The surface this binder is modelled to cover consists of two helical stretches and a loop in the target, the NTP pyrophosphohydrolase MazG putative catalytic core domain-containing protein from Robbsia andropogonis. The binder is a 64-residue minibinder with three helices.

Target sequence: MDNQKNFLNEDWSHFSKAAIEAAECGNLSNAEPLLRQLHKMALVSSGVGELLAMYQANAVREDAYGERDSGDPMEPPVSRFTMLALMNVAEYACRSMTSDVESLAKWVDRHGVKVQK

Starting binder: SERRRRLLNVLPFLYQVFITSGGSISDPTEDEMEKLIEEAENDEISPEEAIDKFLEIMQKAKSQ

Predicted complex (target, then binder):
């Protein structure tokens, strides 16, 4: 019962439908864990990149917003509290990804390494 | 705008972190998160408000 349904299913766009279907039915020699991990890596790296860009831009916006002229229609910055919470989530995501990769590496050692006599 | 696009792109990332932290996506929780994304994309709430509500949902699930 491995029907992984979430709103990010379209995010498998890095792989062809044929490759995804072959992995799910076992026609890619147990490649499904690798494909799932690559998919997660793409999502996490993209998301952390966006957060870092926002963090840098938000510091500039905080300064500009505090020095705005009366009546200037300037969008307020994201609060520092919210930005720090997002940075904590990003740190967690990176650490979790590292742990997942280490686990996958051990899986490869058990299942992908051929033993020579 | 570019700022709005970047803020909206945070929501799929938060969702991915939520499901990878062991959170089981129940129908009510999934519906709530999907509704927040839809509302933000349709300008019914600001992207910042949607992010804050996502963080609240993640915090509640963690405390349970």
């Amino acid at each position: 019962m491995d029907n992984q349904k979430n709103f990010l299913n379209e995010d498998w766009s890095h792989f062809s439908k044929a490759a995804i279907e072959a992995a799910e039915c076992g026609n890619l020699s147990n490649a499904e864990p690798l494909l799932r991990q690559l998919h997660k890596m793409a999502l996490v790296s993209s998301g952390v990149g966006e957060l870092l860009a926002m963090y840098q831009a938000n510091a500039v916006r905080e300064d500009a917003y505090g020095e705005r002229d009366s009546g200037d229609p300037m969008e307020p910055p994201v609060s520092r509290f919210t930005m720090l919470a997002l940075m904590n989530v990003a740190e967690y995501a990176c650490r979790s990804m590292t742990s997942d990769v280490e686990s996958l590496a051990k899986w490869v050692d058990r299942h992908g390494v051929k033993v020579q006599k | 705008s570019e700022r709005r696009r970047r803020l909206l792109n945070v929501l799929p990332f938060l969702y991915q972190v939520f499901i990878t932290s062991g959170g089981s996506i129940s129908d009510p929780t999934e519906d709530e998160m999907e509704k927040l994304i839809e509302e933000a994309e349709n300008d019914e709430i600001s992207p910042e408000e949607a992010i804050d509500k996502f963080l609240e949902i993640m915090q509640k699930a963690k405390s349970q």

All structures and binding effects here are computed predictions, not laboratory measurements. Substitutions are always in the binder, and each design is built from and compared with the current lead, the best design so far. The first lead is the starting binder, which cannot be placed confidently on the target.

## Design 1

Arg6Ile and Tyr15Phe alter helix 1, and Ile51Phe alters helix 3. Is this variant predicted to lose affinity?

Result: Yes, predicted affinity is lost. All three side chains become more hydrophobic, but no reliable placement emerges to explain the decline.

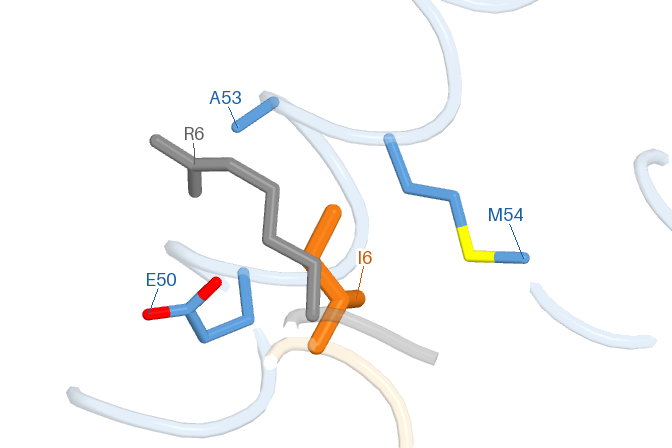
Arg6Ile (old side chain gray, new orange) is shown with target Glu50, Ala53 and Met54 (blue). Dashes in these pictures mark polar contacts in a single prediction; the text goes by what most predictions agree on, which may be fewer bonds.

## Design 2

Leu7Ile and Ile51Leu shift side-chain branching in helices 1 and 3, while Leu11Lys adds a charge to helix 1. Briefly, what do they do to binding?

Result: They impair predicted binding. The complex remains too uncertain to suggest why.

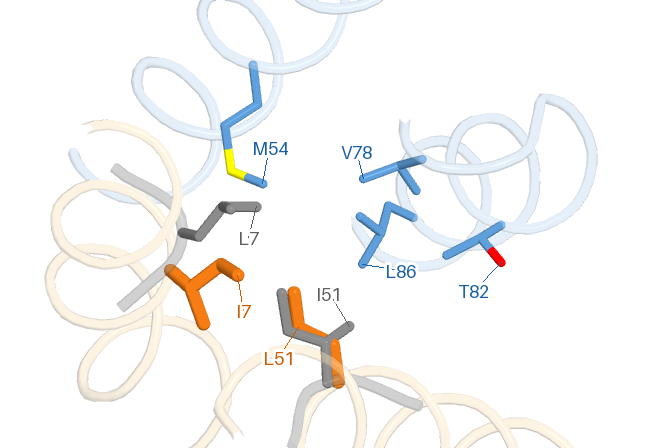
Leu7Ile and Ile51Leu appear with target Met54, Val78, Thr82 and Leu86.

## Design 3

Pro12Tyr and Phe13Tyr put tyrosines in helix 1, and Ile51Arg puts a charge in helix 3. How is binding affected?

Result: Negatively, in the prediction. Replacing proline often steadies a helix, but this combination shows no benefit and no dependable contacts.

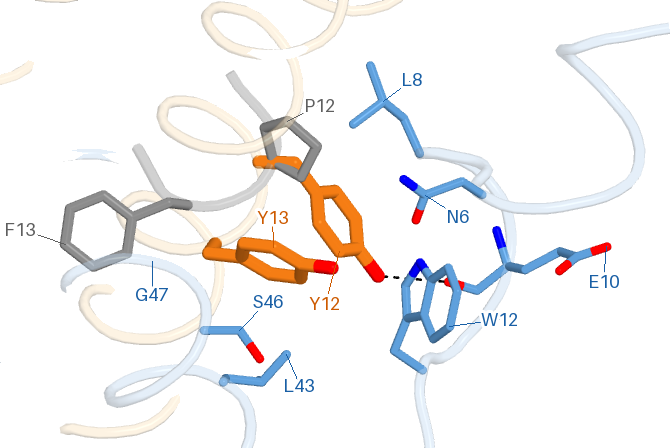
Phe13Tyr and Pro12Tyr appear with target residues including Trp12, Leu43, Ser46 and Gly47.

## Design 4

Arg6Gln, Leu11Arg and Gln16Leu redistribute charge and hydrophobicity along helix 1. Is this a stronger or weaker binder than the current lead?

Result: Weaker, as modelled. Its position on the target is unresolved, leaving the cause open.

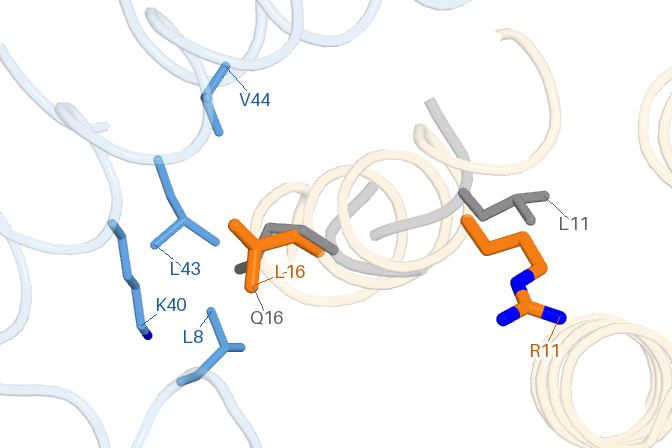
Gln16Leu and Leu11Arg appear with target Leu8, Lys40, Leu43 and Val44.

## Design 5

How would binding shift if the binder took on Asn9Lys in helix 1, plus Glu48Ile and Leu55Tyr in helix 3?

Result: It is expected to weaken. Again, there is no trustworthy interface to interpret.

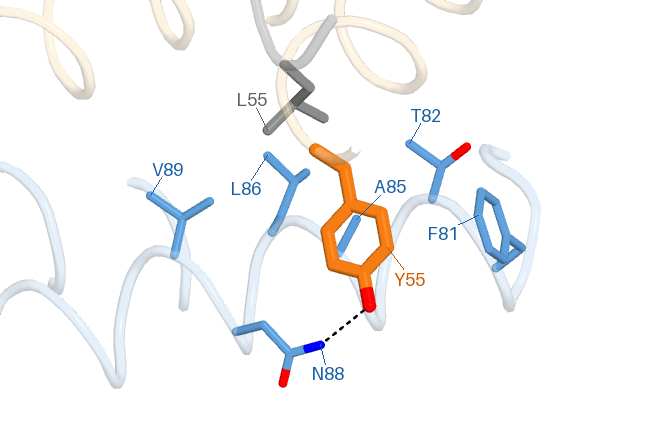
Leu55Tyr appears with target residues including Thr82, Ala85, Leu86 and Val89.

## Design 6

Gln16Arg adds a charge to helix 1, while Glu34Asp and Ile37Val shorten side chains in helix 2. What is the binding verdict?

Result: Indifferent, with no real predicted change and still no settled placement.

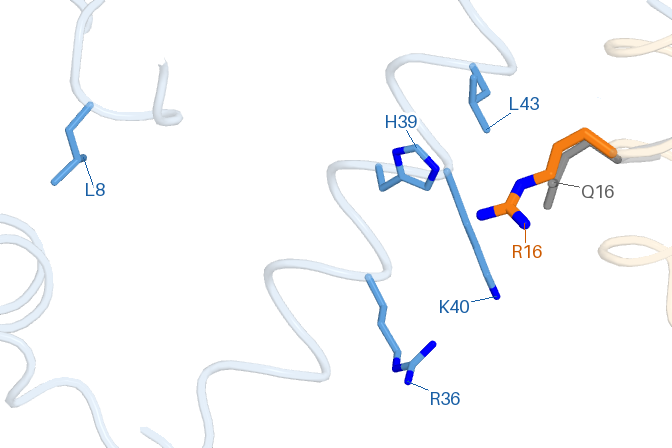
Gln16Arg appears with target residues including Arg36, His39, Lys40 and Leu43.

## Design 7

Arg6Phe, Leu7Arg and Tyr15Phe all lie in helix 1. Does this variant lose affinity?

Result: No, predicted affinity is roughly preserved, though where it sits remains uncertain. The starting binder is still the current lead.

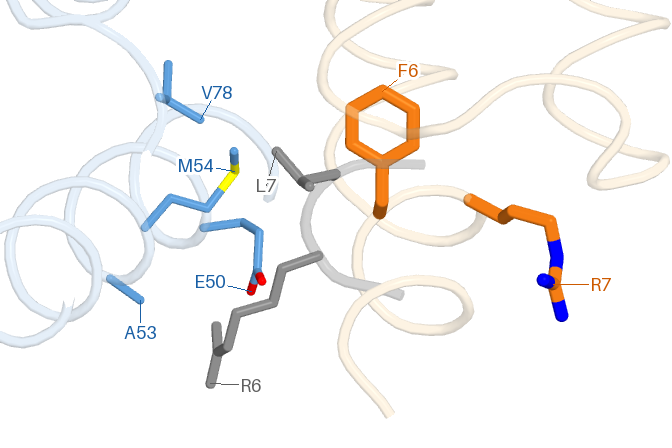
Arg6Phe and Leu7Arg appear with target Glu50, Ala53, Met54 and Val78.

## Design 8

Arg3Trp, Gln16Phe and Ser21Met replace polar side chains along helix 1 with hydrophobic ones. In brief, what happens to binding?

Result: Predicted binding improves greatly, and this becomes the current lead. The binder now has a confident position: Trp3 rests against target Met54, Asn58 and Arg61, Phe16 against target Lys40 and Leu43, and Met21 against target Tyr92. These widely spaced side chains probably anchor the helix by burying nonpolar surface, although none can be credited alone.

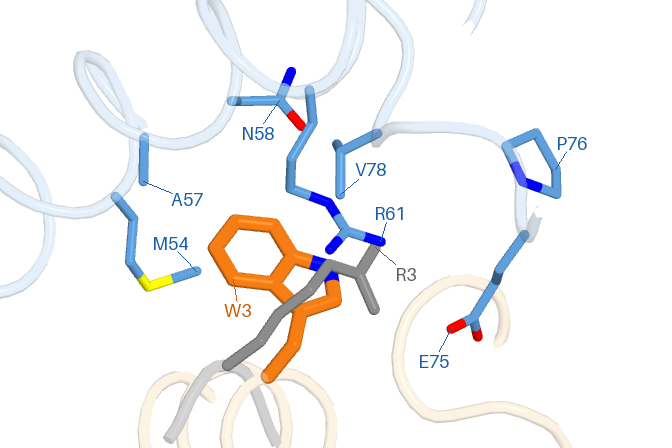
Arg3Trp appears with target residues including Met54, Asn58 and Arg61.

## Design 9

Phe13Leu removes a ring touching target Gly47 and Leu51. Phe16Tyr adds a hydroxyl to the ring beside target Lys40 and Leu43, and Met58Ala trims a helix 3 residue touching target Val89. How is binding affected?

Result: Very negatively, in the prediction, and the binder loses its defined position. Reduced hydrophobic packing is a plausible cause.

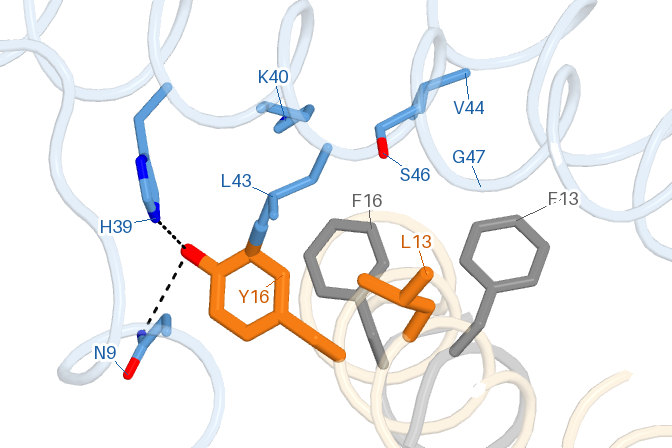
Phe13Leu and Phe16Tyr appear with target residues including Lys40, Leu43 and Gly47.

## Design 10

Val10Leu, Phe13Tyr and Leu55Phe enlarge interface residues. Val10 touches target Leu51 and Met54, Phe13 target Gly47 and Leu51, and Leu55 target Leu86. Is the variant stronger or weaker than the current lead?

Result: Far weaker, as modelled, with no reliable placement. The interface may lack room for the added bulk or a partner for the hydroxyl.

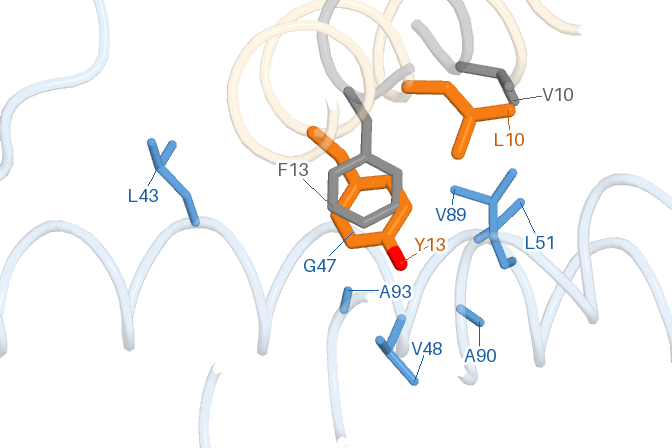
Phe13Tyr and Val10Leu appear with target residues including Gly47, Leu51, Val89 and Ala93.

## Design 11

Asp43Gly and Ser46Thr in a loop, and Lys53Arg in helix 3, replace residues without lasting target contacts. How would binding shift?

Result: It is expected to weaken sharply. The new residues also stay out of steady contact. Elsewhere, binder Leu7 loses target Met54 and Val78, and Leu14 loses target Leu86, while Trp3 gains target Val78, and Asn9 and Ile10's predecessor Val10 gain target Glu50. A more flexible loop might shift the helices, but the contacts do not clearly explain so large a drop.

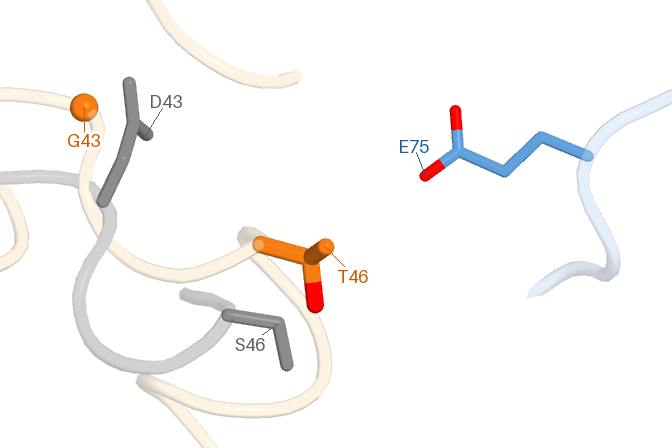
Ser46Thr and Asp43Gly appear with target Glu75.

## Design 12

Val10Ile enlarges a residue touching target Leu51 and Met54. Thr20Asp charges a helix 1 position with no steady partner, and Glu48Leu replaces an acid lying against target Val78. What is the binding verdict?

Result: Favorable, with stronger predicted binding, making this the current lead. Ile10 keeps the same partners, and Leu48 meets target Pro76 and Val78. Asp20 forms a salt bridge with target Lys40 and hydrogen bonds with target Tyr92 and Ser96, despite the like charge of target Asp100 nearby.

Binder Trp3 also gains packing against target Pro77 and Val78 and a hydrogen bond to the target's Pro76 backbone. Binder Arg6 loses its salt bridge to target Glu50, and Leu7 leaves target Val78. The new polar network and nonpolar loop contacts probably outweigh these losses.

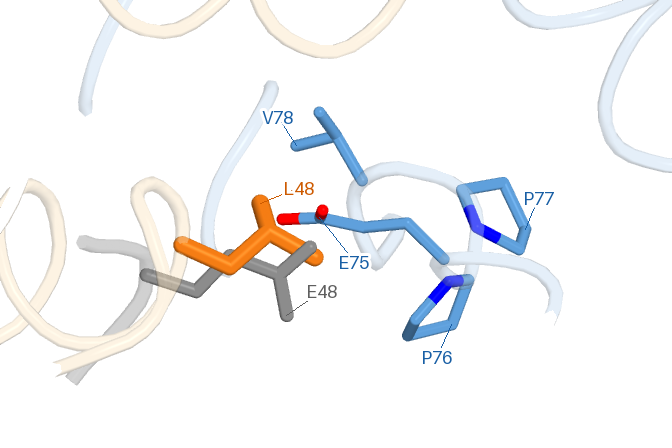
Glu48Leu appears with target Glu75, Pro76, Pro77 and Val78.

## Design 13

Asn9Ile changes a residue touching target Glu50, Met21Arg one touching target Tyr92, and Glu30Phe a helix 2 residue with no regular partner. Does this variant lose affinity?

Result: Yes, predicted affinity falls. The partners are unchanged, so contacts alone do not explain it. Isoleucine may be a poorer neighbor for the charged target Glu50.

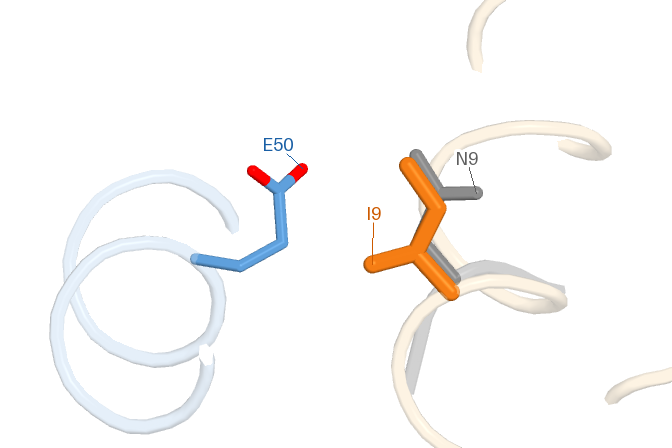
Asn9Ile appears with target Glu50.

## Design 14

Glu39Gln in helix 2, Ser46Thr in the loop and Lys60Glu in helix 3 alter residues that do not consistently touch the target. Briefly, any effect on binding?

Result: Essentially none is predicted, and the current lead stays. The new residues remain uninvolved, though binder Trp3 loses its hydrogen bond to target Pro76, suggesting that bond is dispensable.

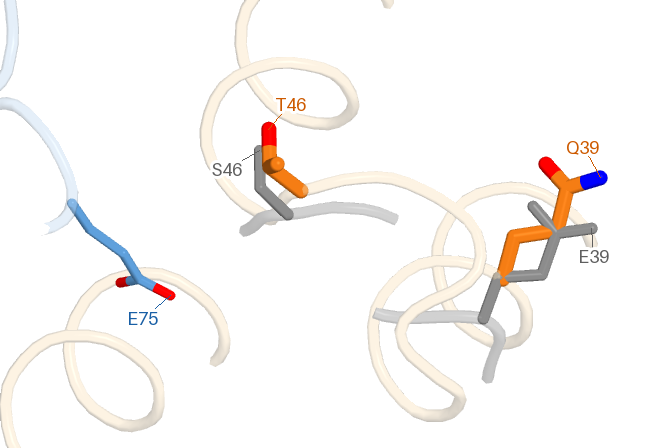
Ser46Thr and Glu39Gln appear with target Glu75.

## Design 15

Phe16Arg replaces the ring against target Lys40 and Leu43. In helix 3, Pro47Gly changes a residue grazing target Glu75, and Leu48Ile one touching target Pro76 and Val78. How is binding affected?

Result: Negatively, as computed. Arg16 keeps only target Leu43, Ile48 keeps only target Pro76, and Gly47 has no steady partner. Binder Phe13 gains target Val48 and Val89, but binder Trp3, Arg6 and Asn9 lose packing. Arginine may be unwelcome near the positive target Lys40, and the hold on the target loop appears looser.

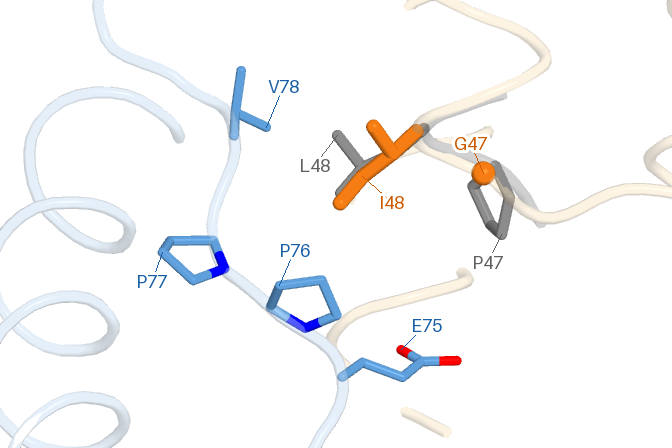
Leu48Ile and Pro47Gly appear with target Glu75, Pro76, Pro77 and Val78.

## Design 16

Trp3Ile removes the ring spanning the target's helix, from Met54 to Arg61, and its loop. Val17Phe enlarges a residue touching target Val89 and Tyr92, and Met21Phe changes another neighbor of that tyrosine. Is this stronger or weaker than the current lead?

Result: Far weaker, by prediction. Ile3 reaches only target Asn58 and Arg61. Both phenylalanines touch target Tyr92, with Phe17 trading target Val89 for Ala93. Binder Asp20 loses its hydrogen bonds to that tyrosine, although Arg6 regains its salt bridge to target Glu50. Lost tryptophan packing and crowding around the tyrosine may both contribute.

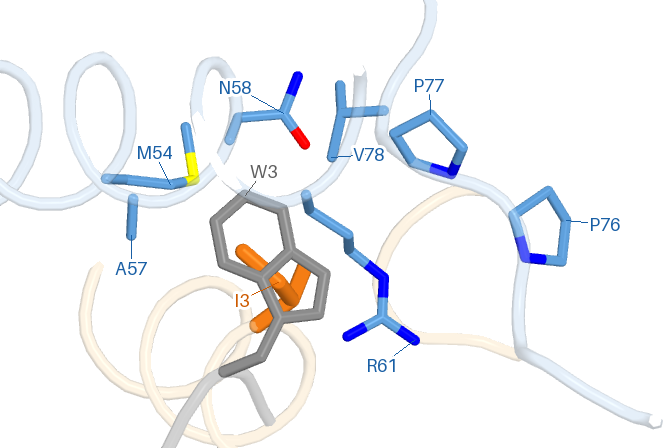
Trp3Ile appears with target residues including Met54, Asn58, Arg61 and Pro76.

## Design 17

Binder Arg6 lies against target Ala53, Met54 and Ala57, Phe13 against target Gly47, Leu51 and Ala93, and Ile51 against target Leu86. How would binding shift with Arg6Gln, Phe13Trp and Ile51Arg?

Result: It is expected to weaken greatly, and the placement becomes uncertain. Tryptophan may overfill its site, while arginine brings charge to a nonpolar contact.

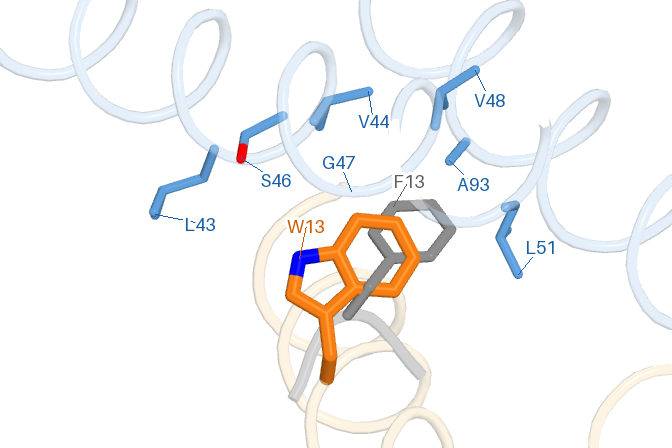
Phe13Trp appears with target residues including Gly47, Leu51 and Ala93.

## Design 18

Asp20Arg reverses the charge that engages target Lys40, Tyr92 and Ser96, near Asp100. Ser46Pro changes a loop residue without steady contacts, and Leu55Met one touching target Ala85 and Leu86. What is the binding verdict?

Result: Unfavorable, with much weaker predicted binding. Arg20 forms a salt bridge with target Asp100 and still hydrogen bonds to target Ser96, but merely leans on target Tyr92 and sits near the positive target Lys40. Met55 keeps the same partners. Binder Trp3 loses some loop contacts, and Arg6 trades target Ala53 for Glu50. The charge reversal may be costly, though proline could also distort the binder's loop.

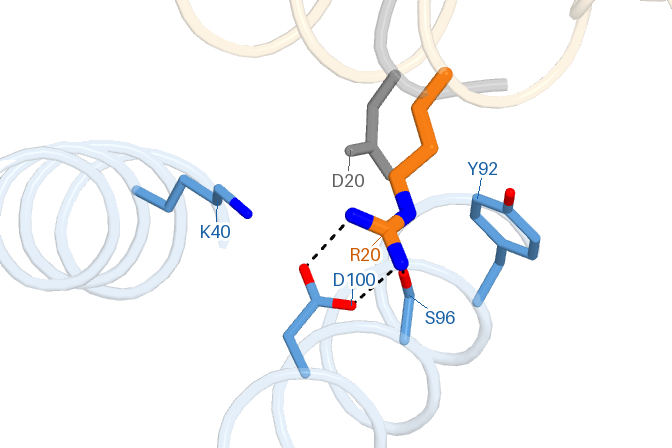
Asp20Arg appears with target Lys40, Tyr92, Ser96 and Asp100.

## What the target wants

Design 12 is the best overall, with far better predicted binding than the start. It carries Arg3Trp, Val10Ile, Gln16Phe, Thr20Asp, Ser21Met and Glu48Leu.

Final binder: SEWRRRLLNILPFLYFVFIDMGGSISDPTEDEMEKLIEEAENDEISPLEAIDKFLEIMQKAKSQ

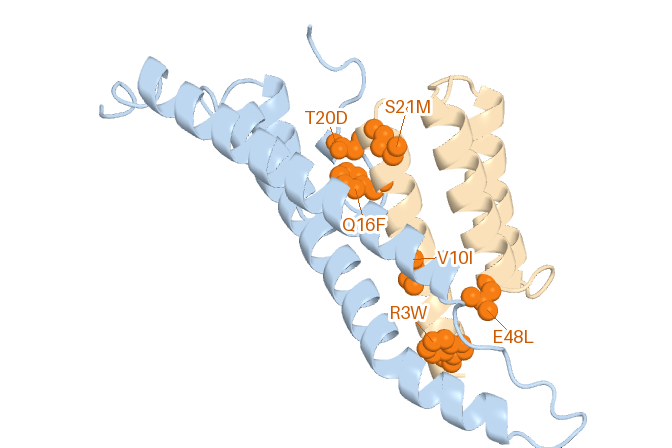
The final complex shows the target in pale blue, the binder in pale orange and the substituted side chains as orange spheres.

The predictions favor a largely hydrophobic face on binder helix 1. Tryptophan at position 3 bridges the target's helix and loop, aliphatic residues fill positions 7, 10, 14 and 17, and phenylalanines occupy 13 and 16. At the far end, methionine at 21 meets target Tyr92, and aspartate at 20 engages target Lys40, Tyr92 and Ser96. Helix 3 adds nonpolar Leu48 against the target loop and Ile51, Leu55 and Met58 around target Leu86 and Val89, while Asp52 hydrogen bonds to target Thr82.

The predictions disfavor combinations that replace binder Phe13, shrink Trp3 or Met58, or put arginine at 20, 21 or 51, or in place of Phe16. Adding glycine or proline in or beside the loop before helix 3 also accompanies weaker predicted binding. Because every design changes several residues together, these preferences for single positions remain inferences.